The target was a eukaryotic protein with a tautomerase cis-CaaD-like domain. Its binding site spanned helices and neighbouring loops, with a hydrophobic patch bordered by several arginines.

Target sequence: MPFWRIFHPSNTFSTAEERDALSADITKIYTSAGLPAFYVIVIFNEVPAEKIHVGGTSNDKPGQRPFIRIVFENIARRLDPSVKSRFCSRVDHVLKPHIADKGYDWEYHGLETDRELWRIQGLVPPDRDTEAEKLWVKENKPVPY

Starting 68-residue minibinder: GDPAKEARYRARFDDFADAFDRFLNGEGTEAETRAELLRFLAAVDGTDAGRSVTREELARFYRYLLFD

Backbone model:
Amino acid sequence: MPFWRIFHPSNTFSTAEERDALSADITKIYTSAGLPAFYVIVIFNEVPAEKIHVGGTSNDKPGQRPFIRIVFENIARRLDPSVKSRFCSRVDHVLKPHIADKGYDWEYHGLETDRELWRIQGLVPPDRDTEAEKLWVKENKPVPY
Amino acid sequence: GDPAKEARYRARFDDFADAFDRFLNGEGTEAETRAELLRFLAAVDGTDAGRSVTREELARFYRYLLFD
């Protein structure tokens, strides 16, 4: 939590430097808001281009731009459309140098998930602005509370 | 509360939100963002306009922009 699944063809994000850079920038979305860095999980899911289909065409065909598909999952906290819009604008800006500027095609969507269905090392994540949350930020790991 | 007062507070919070978005997009500065937050806080609770805004305060209010 938050959890980012990045599905990408083999000829993209192929170096550790590229993956580290995107992962660090995604992590900053959340640490800039005071959340612990260890909350942010980014998993790069390499997929052979012939197994990625967009509009009925596989991504390995000549003339196809590499296609990146992202799903992120956050703990649900709000229903205000303006807040969701601001978050997605931030995400778009963060992704730009890694995806759009590379000339890739891309799409993402976000999911809001119930806190009651989250466990981190067997613990329920603490509520916002609690002493437990501050301790988890300071320690950068889950701590019993 | 007073609807006109609440509308003014919302407008100042939106000014802070816009400044923060510009800063994160490389189109503005962190100093400008802090100044807008101070302006909002002064209006809401009488915070001294000359006080420092801590990084923790900035992050907490930014969190409301993105996650609340």
């Amino acid at each position: 939590m938050p959890f980012w699944r990045i599905f990408h063809p083999s000829n993209t994000f192929s170096t550790a430097e590229e993956r580290d850079a995107l992962s660090a920038d995604i992590t900053k979305i959340y640490t800039s808001a005071g959340l612990p860095a260890f909350y942010v999980i980014v998993i790069f899911n390499e997929v052979p281009a012939e197994k990625i289909h967009v509009g009925g065409t596989s991504n390995d065909k000549p003339g196809q731009r590499p296609f990146i598909r992202i799903v992120f999952e956050n703990i649900a906290r709000r229903l205000d459309p303006s807040v969701k819009s601001r978050f997605c604008s931030r995400v778009d800006h963060v992704l730009k140098p890694h995806i759009a500027d590379k000339g890739y095609d891309w799409e993402y969507h976000g999911l809001e998930t119930d806190r009651e269905l989250w466990r981190i090392q067997g613990l329920v994540p603490p509520d916002r602005d609690t002493e437990a949350e501050k301790l988890w930020v300071k320690e950068n790991k889950p701590v019993p509370y | 509360g007073d609807p006109a007062k609440e509308a003014r507070y919302r407008a100042r919070f939106d000014d802070f939100a816009d400044a923060f978005d510009r800063f994160l997009n490389g189109e503005g500065t962190e100093a400008e963002t802090r100044a807008e937050l101070l302006r909002f806080l002064a209006a809401v609770d009488g915070t001294d306009a000359g006080r420092s805004v801590t990084r923790e305060e900035l992050a907490r209010f930014y969190r409301y922009l993105l996650f609340d």

The binder met the target through helices 1 and 3. All structures and binding effects here were computed, and none was measured. Each mutant was built on and compared with the working design, meaning the best one up to that point.

## Mutant 1: D14N

D14N is worth a look, because it improved predicted binding. Asp14, in binder helix 1, had only grazed target Arg86, and Asn14 made no steady contact. Binder Tyr64 also lost its packing on target Arg128, so the contacts didn't explain the gain. This became the working design.

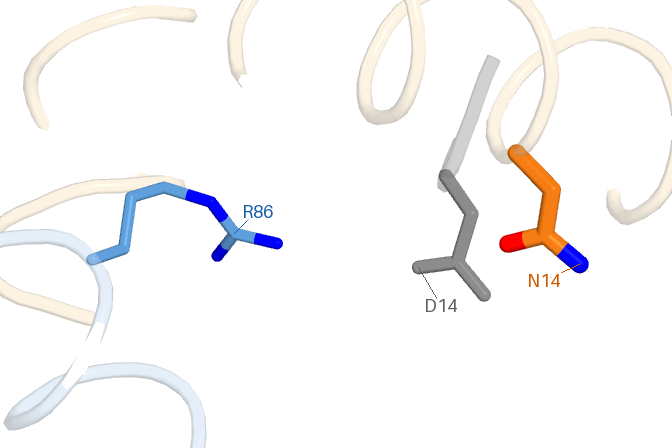
D14N near target Arg86, with the old side chain gray, the new one orange and target residues blue. Throughout, dashed lines are the polar contacts of just the one model drawn; the description keeps to bonds found in a majority of the models.

## Mutant 2: D21E, D68N

With D21E and D68N, predicted affinity fell. In helix 1, the longer Glu21 kept the salt bridge to target Arg86 and added packing. At the binder's C-terminus, Asn68 lost the packing on target Val83 and the backbone hydrogen bond to target Arg128 that Asp68 had made. A looser tail may have been the cost, and the pair was dropped.

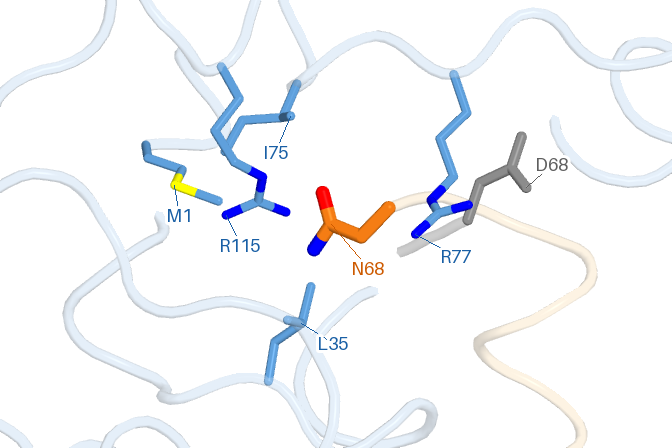
D68N near target Leu35, Ile75 and Arg77, with the old binder laid onto the new pose.

## Mutant 3: F20Y, D68N

Let's talk about F20Y with D68N. The pair hurt modelled binding. Phe20 in helix 1 had packed on target Arg86, whereas Tyr20 hydrogen-bonded to the backbone of target Ser32. Asn68 stayed on target Val83 but lost the bond to Arg128. Either replacement could have been responsible, and neither was kept.

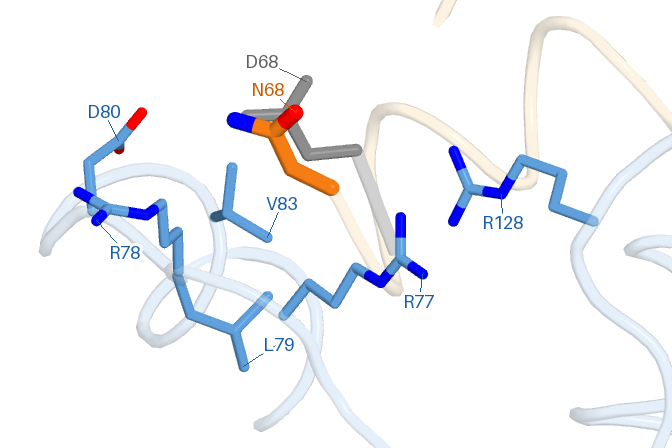
D68N beside target Arg77 to Asp80, Val83 and Arg128.

## Mutant 4: R63Q

When introduced into this binder, R63Q severely impaired predicted binding. Arg63 in helix 3 had packed on target Ala33, Leu35 and Arg128 and formed a salt bridge with Glu133. With glutamine, the binder could not be placed reliably. Arginine's reach and charge apparently outweighed any repulsion from target Arg128, so it stayed.

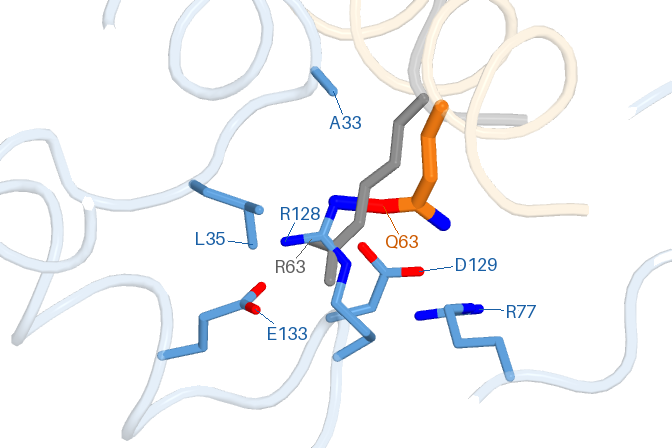
R63Q among target Ala33, Leu35, Arg128 and Glu133.

## Mutant 5: A17V, D21E, D68N

Together, A17V, D21E and D68N weakened computed binding. Val17 in helix 1 packed on target Arg86, which alanine had only brushed, but the pose shifted and Glu21 made no salt bridge there. Asn68 traded target Val83 and Arg128 for Arg77. The blame couldn't be assigned to one replacement, and the set was discarded.

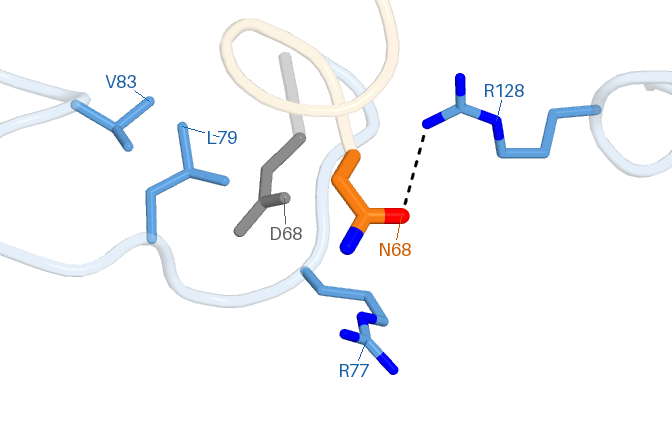
D68N near target Arg77, Leu79, Val83 and Arg128.

## Mutant 6: F67N

F67N was expected to lower affinity sharply. Phe67, at the end of helix 3, had rested on target Tyr30, Ala33 and Phe87, and the mutant gave no trustworthy pose. A small polar amide was probably a poor match for that greasy patch. Phenylalanine was retained.

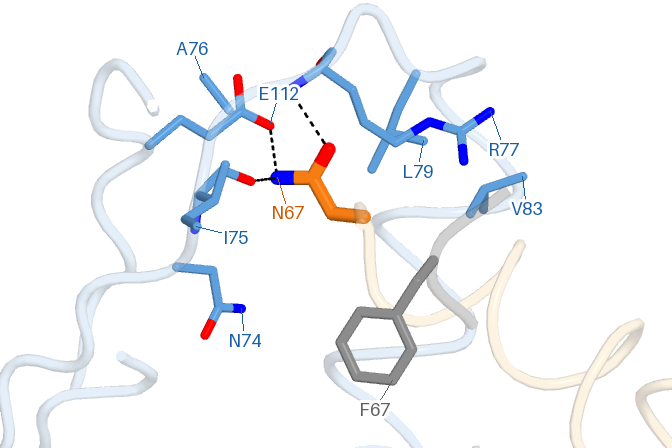
F67N near target Asn74, Ile75, Leu79 and Val83.

## Mutant 7: D21E, N25D

D21E with N25D improved predicted binding. Glu21 kept the salt bridge to target Arg86 and also packed on Arg90. Asn25, further along helix 1, had hardly reached target Ser89, but Asp25 formed a salt bridge with Arg90 and both hydrogen-bonded to and packed on His93. Binder Asp18 gained a salt bridge to target Arg86 too. A row of acids plausibly suited this basic face, and both replacements entered the working design.

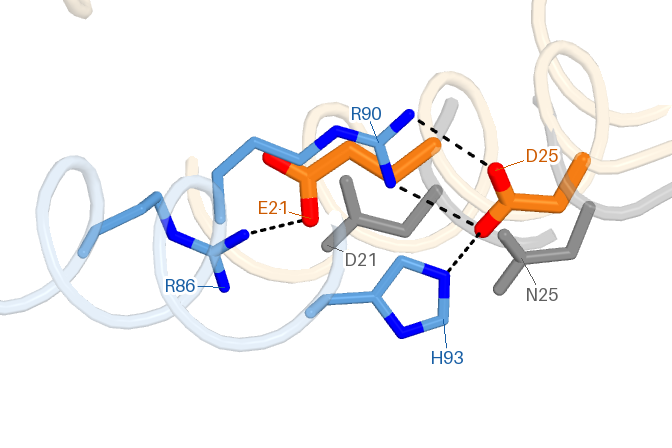
D21E and N25D facing target Arg86, Arg90 and His93, with the old binder laid onto the new pose.

## Mutant 8: L65Q, F67Y

With L65Q and F67Y, modelled affinity dropped. Gln65 in helix 3 packed on target Val83 and Arg86, where leucine had made little contact. Tyr67, however, left target Tyr30, Ala33 and Phe87 for Leu35 and Asn74. Its hydroxyl may have fitted the hydrophobic patch badly, though it wasn't tested alone. Neither was kept.

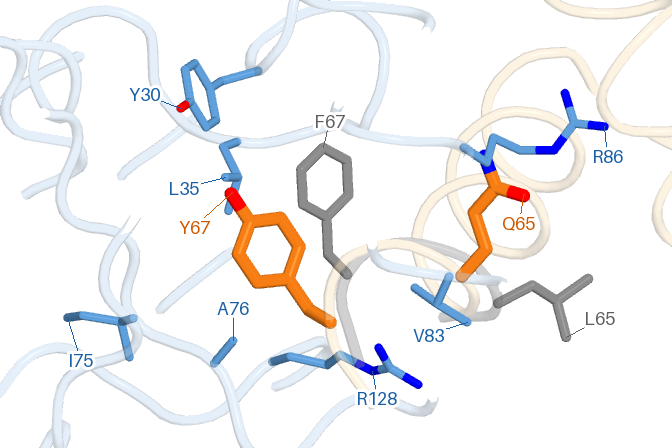
F67Y and L65Q near target Tyr30, Leu35, Val83 and Arg86.

## Mutant 9: R60K, L65M

Next came R60K with L65M, which hurt predicted binding. Lys60 in helix 3 packed on target Asp129 as arginine had, and Met65 skimmed target Val83 as leucine had. Binder Phe20 lost its contact with target Ser32, but there was no clear explanation. The working design stood.

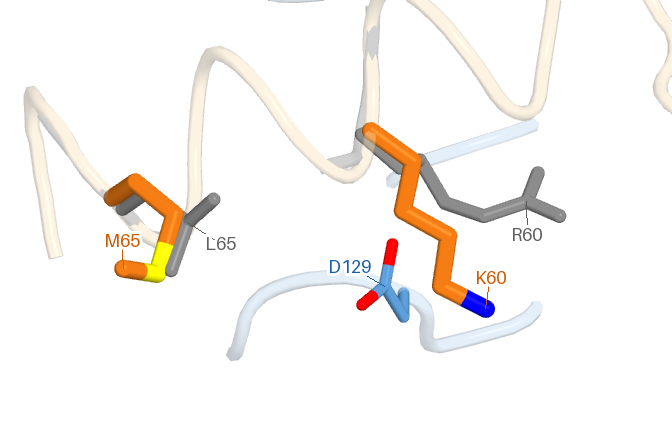
R60K and L65M, shown with target Asp129.

## Mutant 10: F67L

When introduced into this binder, F67L had little effect on computed binding. Leu67 packed on target Asn74 and Arg78 instead of Tyr30, Ala33 and Phe87. Since leucine was tolerated and asparagine wasn't, nonpolar bulk seemed to matter more than an aromatic ring. Phe67 remained.

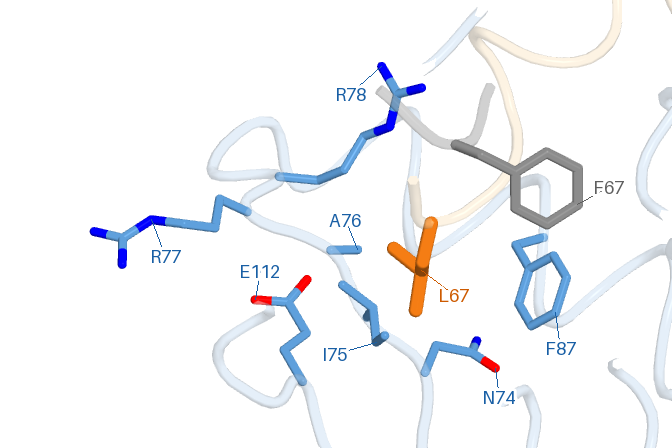
F67L near target Asn74, Arg78 and Phe87.

## Mutant 11: E21D, T33V, A43L

The combination of E21D, T33V and A43L greatly weakened predicted binding. Asp21 formed salt bridges with both target Arg86 and Arg90, while binder positions 33 and 43, in helix 2, had no lasting target contact before or after. Binder Phe20 and Leu66 lost packing on target Ser32 and Arg86, respectively. Changes in helix 2 might have disturbed the fold, but the contacts didn't settle it. All three were dropped.

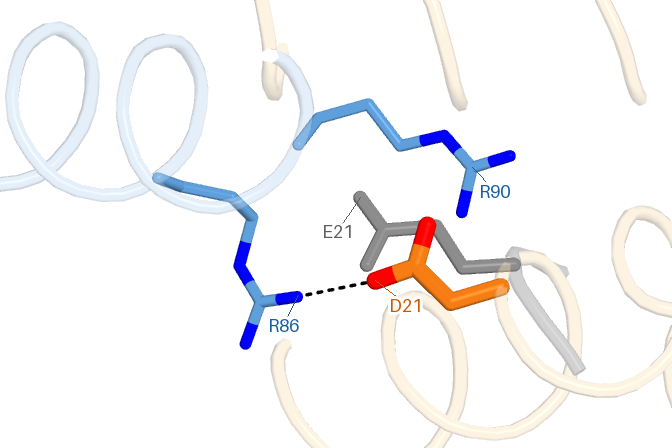
E21D beside target Arg86 and Arg90.

## Mutant 12: D25H

D25H was expected to lower affinity. His25 gave up aspartate's salt bridge to target Arg90 and its hydrogen bond to His93, and only grazed Ser89. Binder Asp18 also lost its salt bridge to target Arg86. Removing the negative charge was the likely problem, so Asp25 stayed.

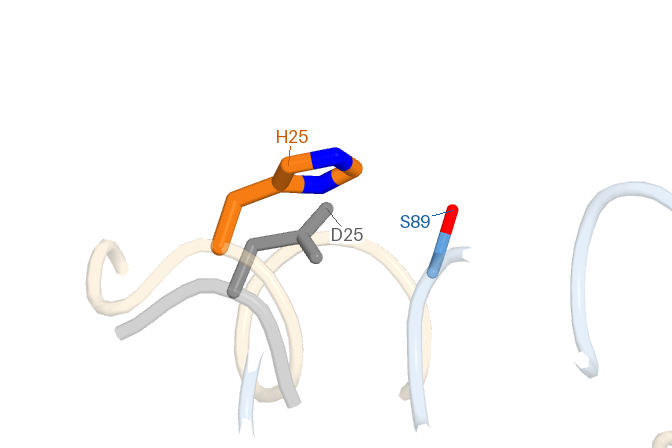
D25H near target Ser89, with the old binder laid onto the new pose.

## Mutant 13: L65A

L65A deserves a look, because it improved modelled binding. Leu65 had scarcely touched target Val83, and Ala65 made only glancing contact with Val83 and Arg86. No firm new contact accounted for the gain, although a smaller side chain may have let helix 3 settle more easily. This became the working design.

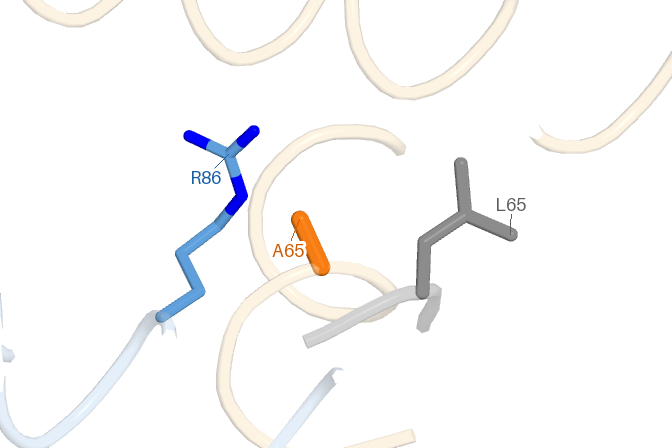
L65A near target Arg86.

## Mutant 14: A17S

With A17S, predicted affinity stayed about where it was. Ser17 packed on target Arg86 just as alanine did, and its hydroxyl found no hydrogen-bond partner on the target. The replacement wasn't carried forward.

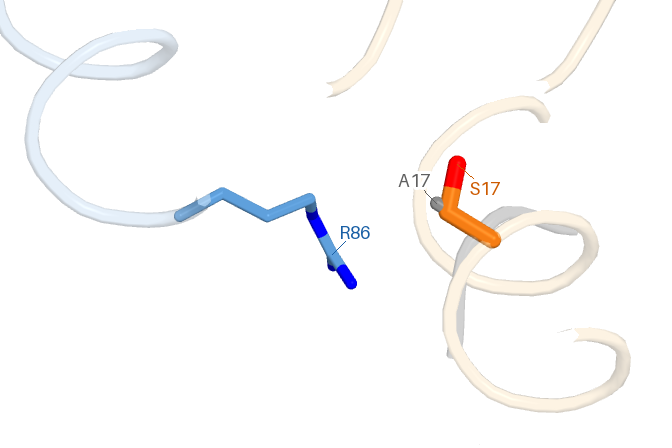
A17S beside target Arg86.

## Mutant 15: A59S, Y62L, A65L

Let's take A59S, Y62L and A65L, all in helix 3. They hurt computed binding badly. Ser59 added a hydrogen bond to the backbone of target Ser32, Leu62 packed on Ser32 where tyrosine had packed on Ala33, and Leu65 pressed on target Arg86. Meanwhile, binder Ala17 and Asp18 lost target Arg86, and Glu21 came off Arg90. Helix 3 may have gained contacts at the expense of helix 1. The set was rejected.

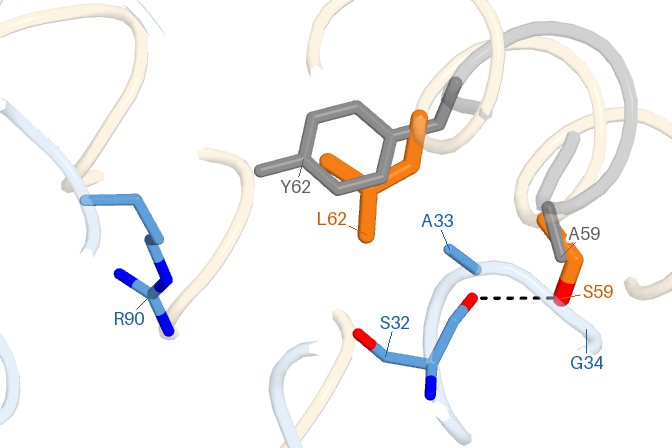
A59S and Y62L near target Ser32, Ala33, Gly34 and Arg90.

## Mutant 16: D25Q

When introduced into this binder, D25Q impaired predicted binding. Gln25 still packed on target His93 but lost the hydrogen bond to it and the salt bridge to Arg90. As with histidine, this suggested that the position needed its charge. Aspartate was retained.

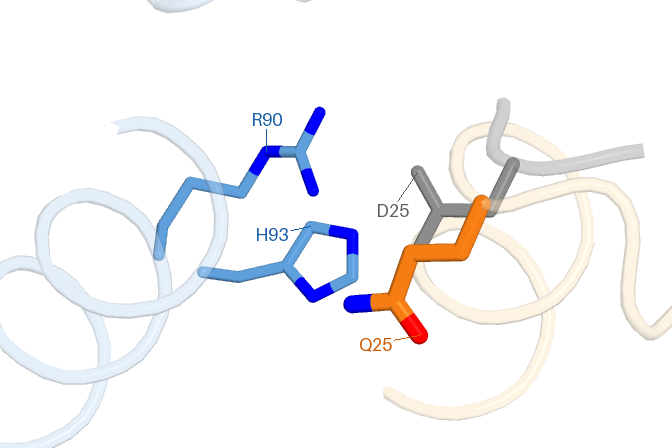
D25Q facing target Arg90 and His93.

## Mutant 17: A59S

A59S alone left modelled binding essentially unchanged. Ser59 kept alanine's packing on target Ala33 and added a hydrogen bond to the Ser32 backbone, which perhaps just repaid the cost of taking a hydroxyl out of water. It was therefore unlikely to explain mutant 15 by itself. Ala59 stayed.

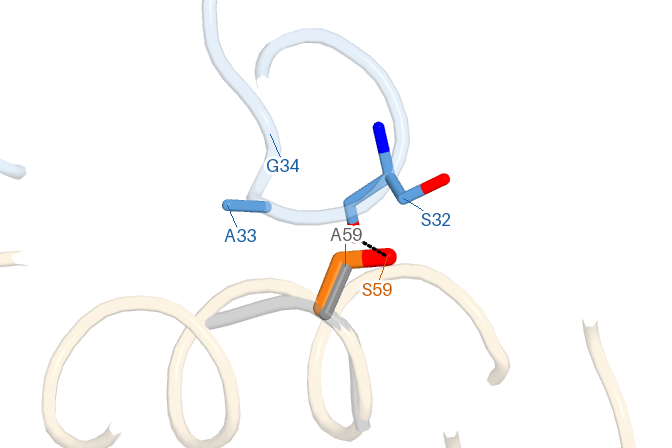
A59S beside target Ser32, Ala33 and Gly34.

## Mutant 18: A17V, T33A, D68N

A17V, T33A and D68N together were expected to raise affinity. Val17 packed on target Arg86 as alanine had, and binder position 33 remained clear of the target. Asp68 had made only fleeting contacts, whereas Asn68 hydrogen-bonded to the backbones of target Arg78 and Asp80, packed on Leu79 and Val83, and made a backbone hydrogen bond to Arg128.

Unlike a carboxylate, an amide can donate hydrogen bonds, which may have helped secure the tail. Still, D68N had appeared in three weaker mutants, so any benefit probably depended on context. All three replacements joined the working design.

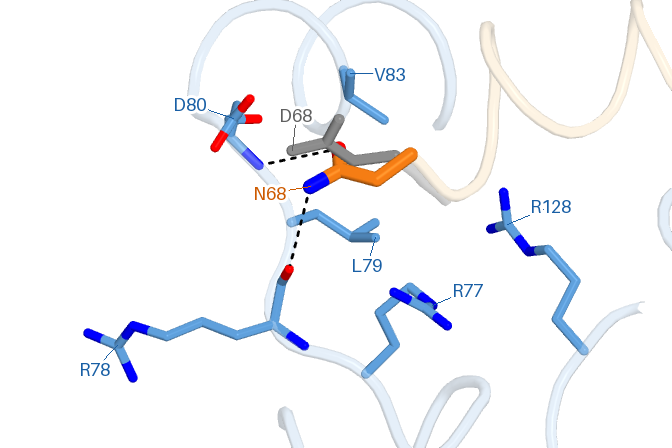
D68N among target Arg78, Leu79, Asp80, Val83 and Arg128.

## Mutant 19: D25N, A59S, A65L

D25N with A59S and A65L is worth a look, because it strongly impaired predicted binding. Asn25 hydrogen-bonded to target Arg90 and His93 but lacked the salt bridge. Ser59 again bonded to the backbone of target Ser32, and Leu65 packed on target Arg86. The result fitted the earlier preferences for Asp25 and Ala65, without separating their effects. The set was dropped.

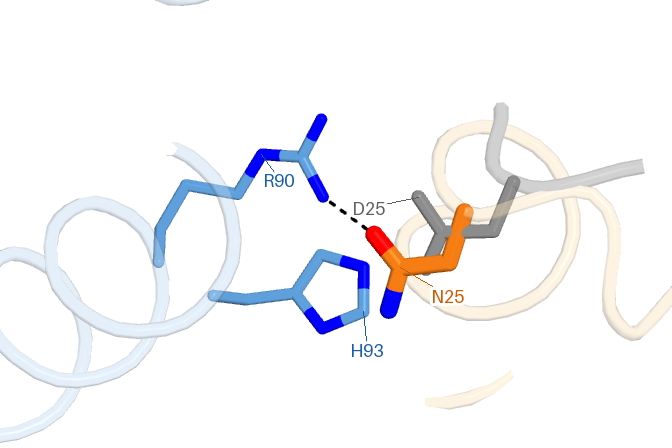
D25N facing target Arg90 and His93.

## What the target wanted

The best design was mutant 18, carrying D14N, A17V, D21E, N25D, T33A, L65A and D68N. It was predicted to bind far better than the start, with a confidently modelled interface.

Final sequence: GDPAKEARYRARFNDFVDAFERFLDGEGTEAEARAELLRFLAAVDGTDAGRSVTREELARFYRYALFN

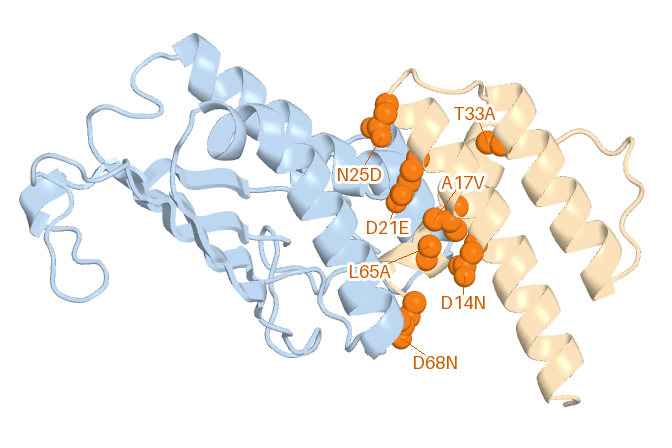
The final complex, with the target pale blue, the binder pale orange and side chains that differ from the start as orange spheres.

On binder helix 1, the predictions favored acids facing the target's basic helix: Asp18 and Glu21 at Arg86, and especially Asp25 at Arg90 and His93. Binder position 17 accommodated a small side chain against target Arg86.

On helix 3, they favored a long, positive Arg63 reaching target Glu133, and a bulky nonpolar residue at 67, with phenylalanine covering target Tyr30, Ala33, Leu35, Ile75 and Phe87. Binder Tyr62 and Leu66 supplied further packing, position 59 took alanine or serine, and alanine did best at 65. Asn68 tied the tail to a target loop, but only in the final context.

The things to avoid, by these predictions, were removing the charge at binder position 25 or 63, putting a small polar residue at 67, and restoring bulk at 65. An extra hydrogen bond or salt bridge was no guarantee of better predicted binding, particularly when packing was lost elsewhere.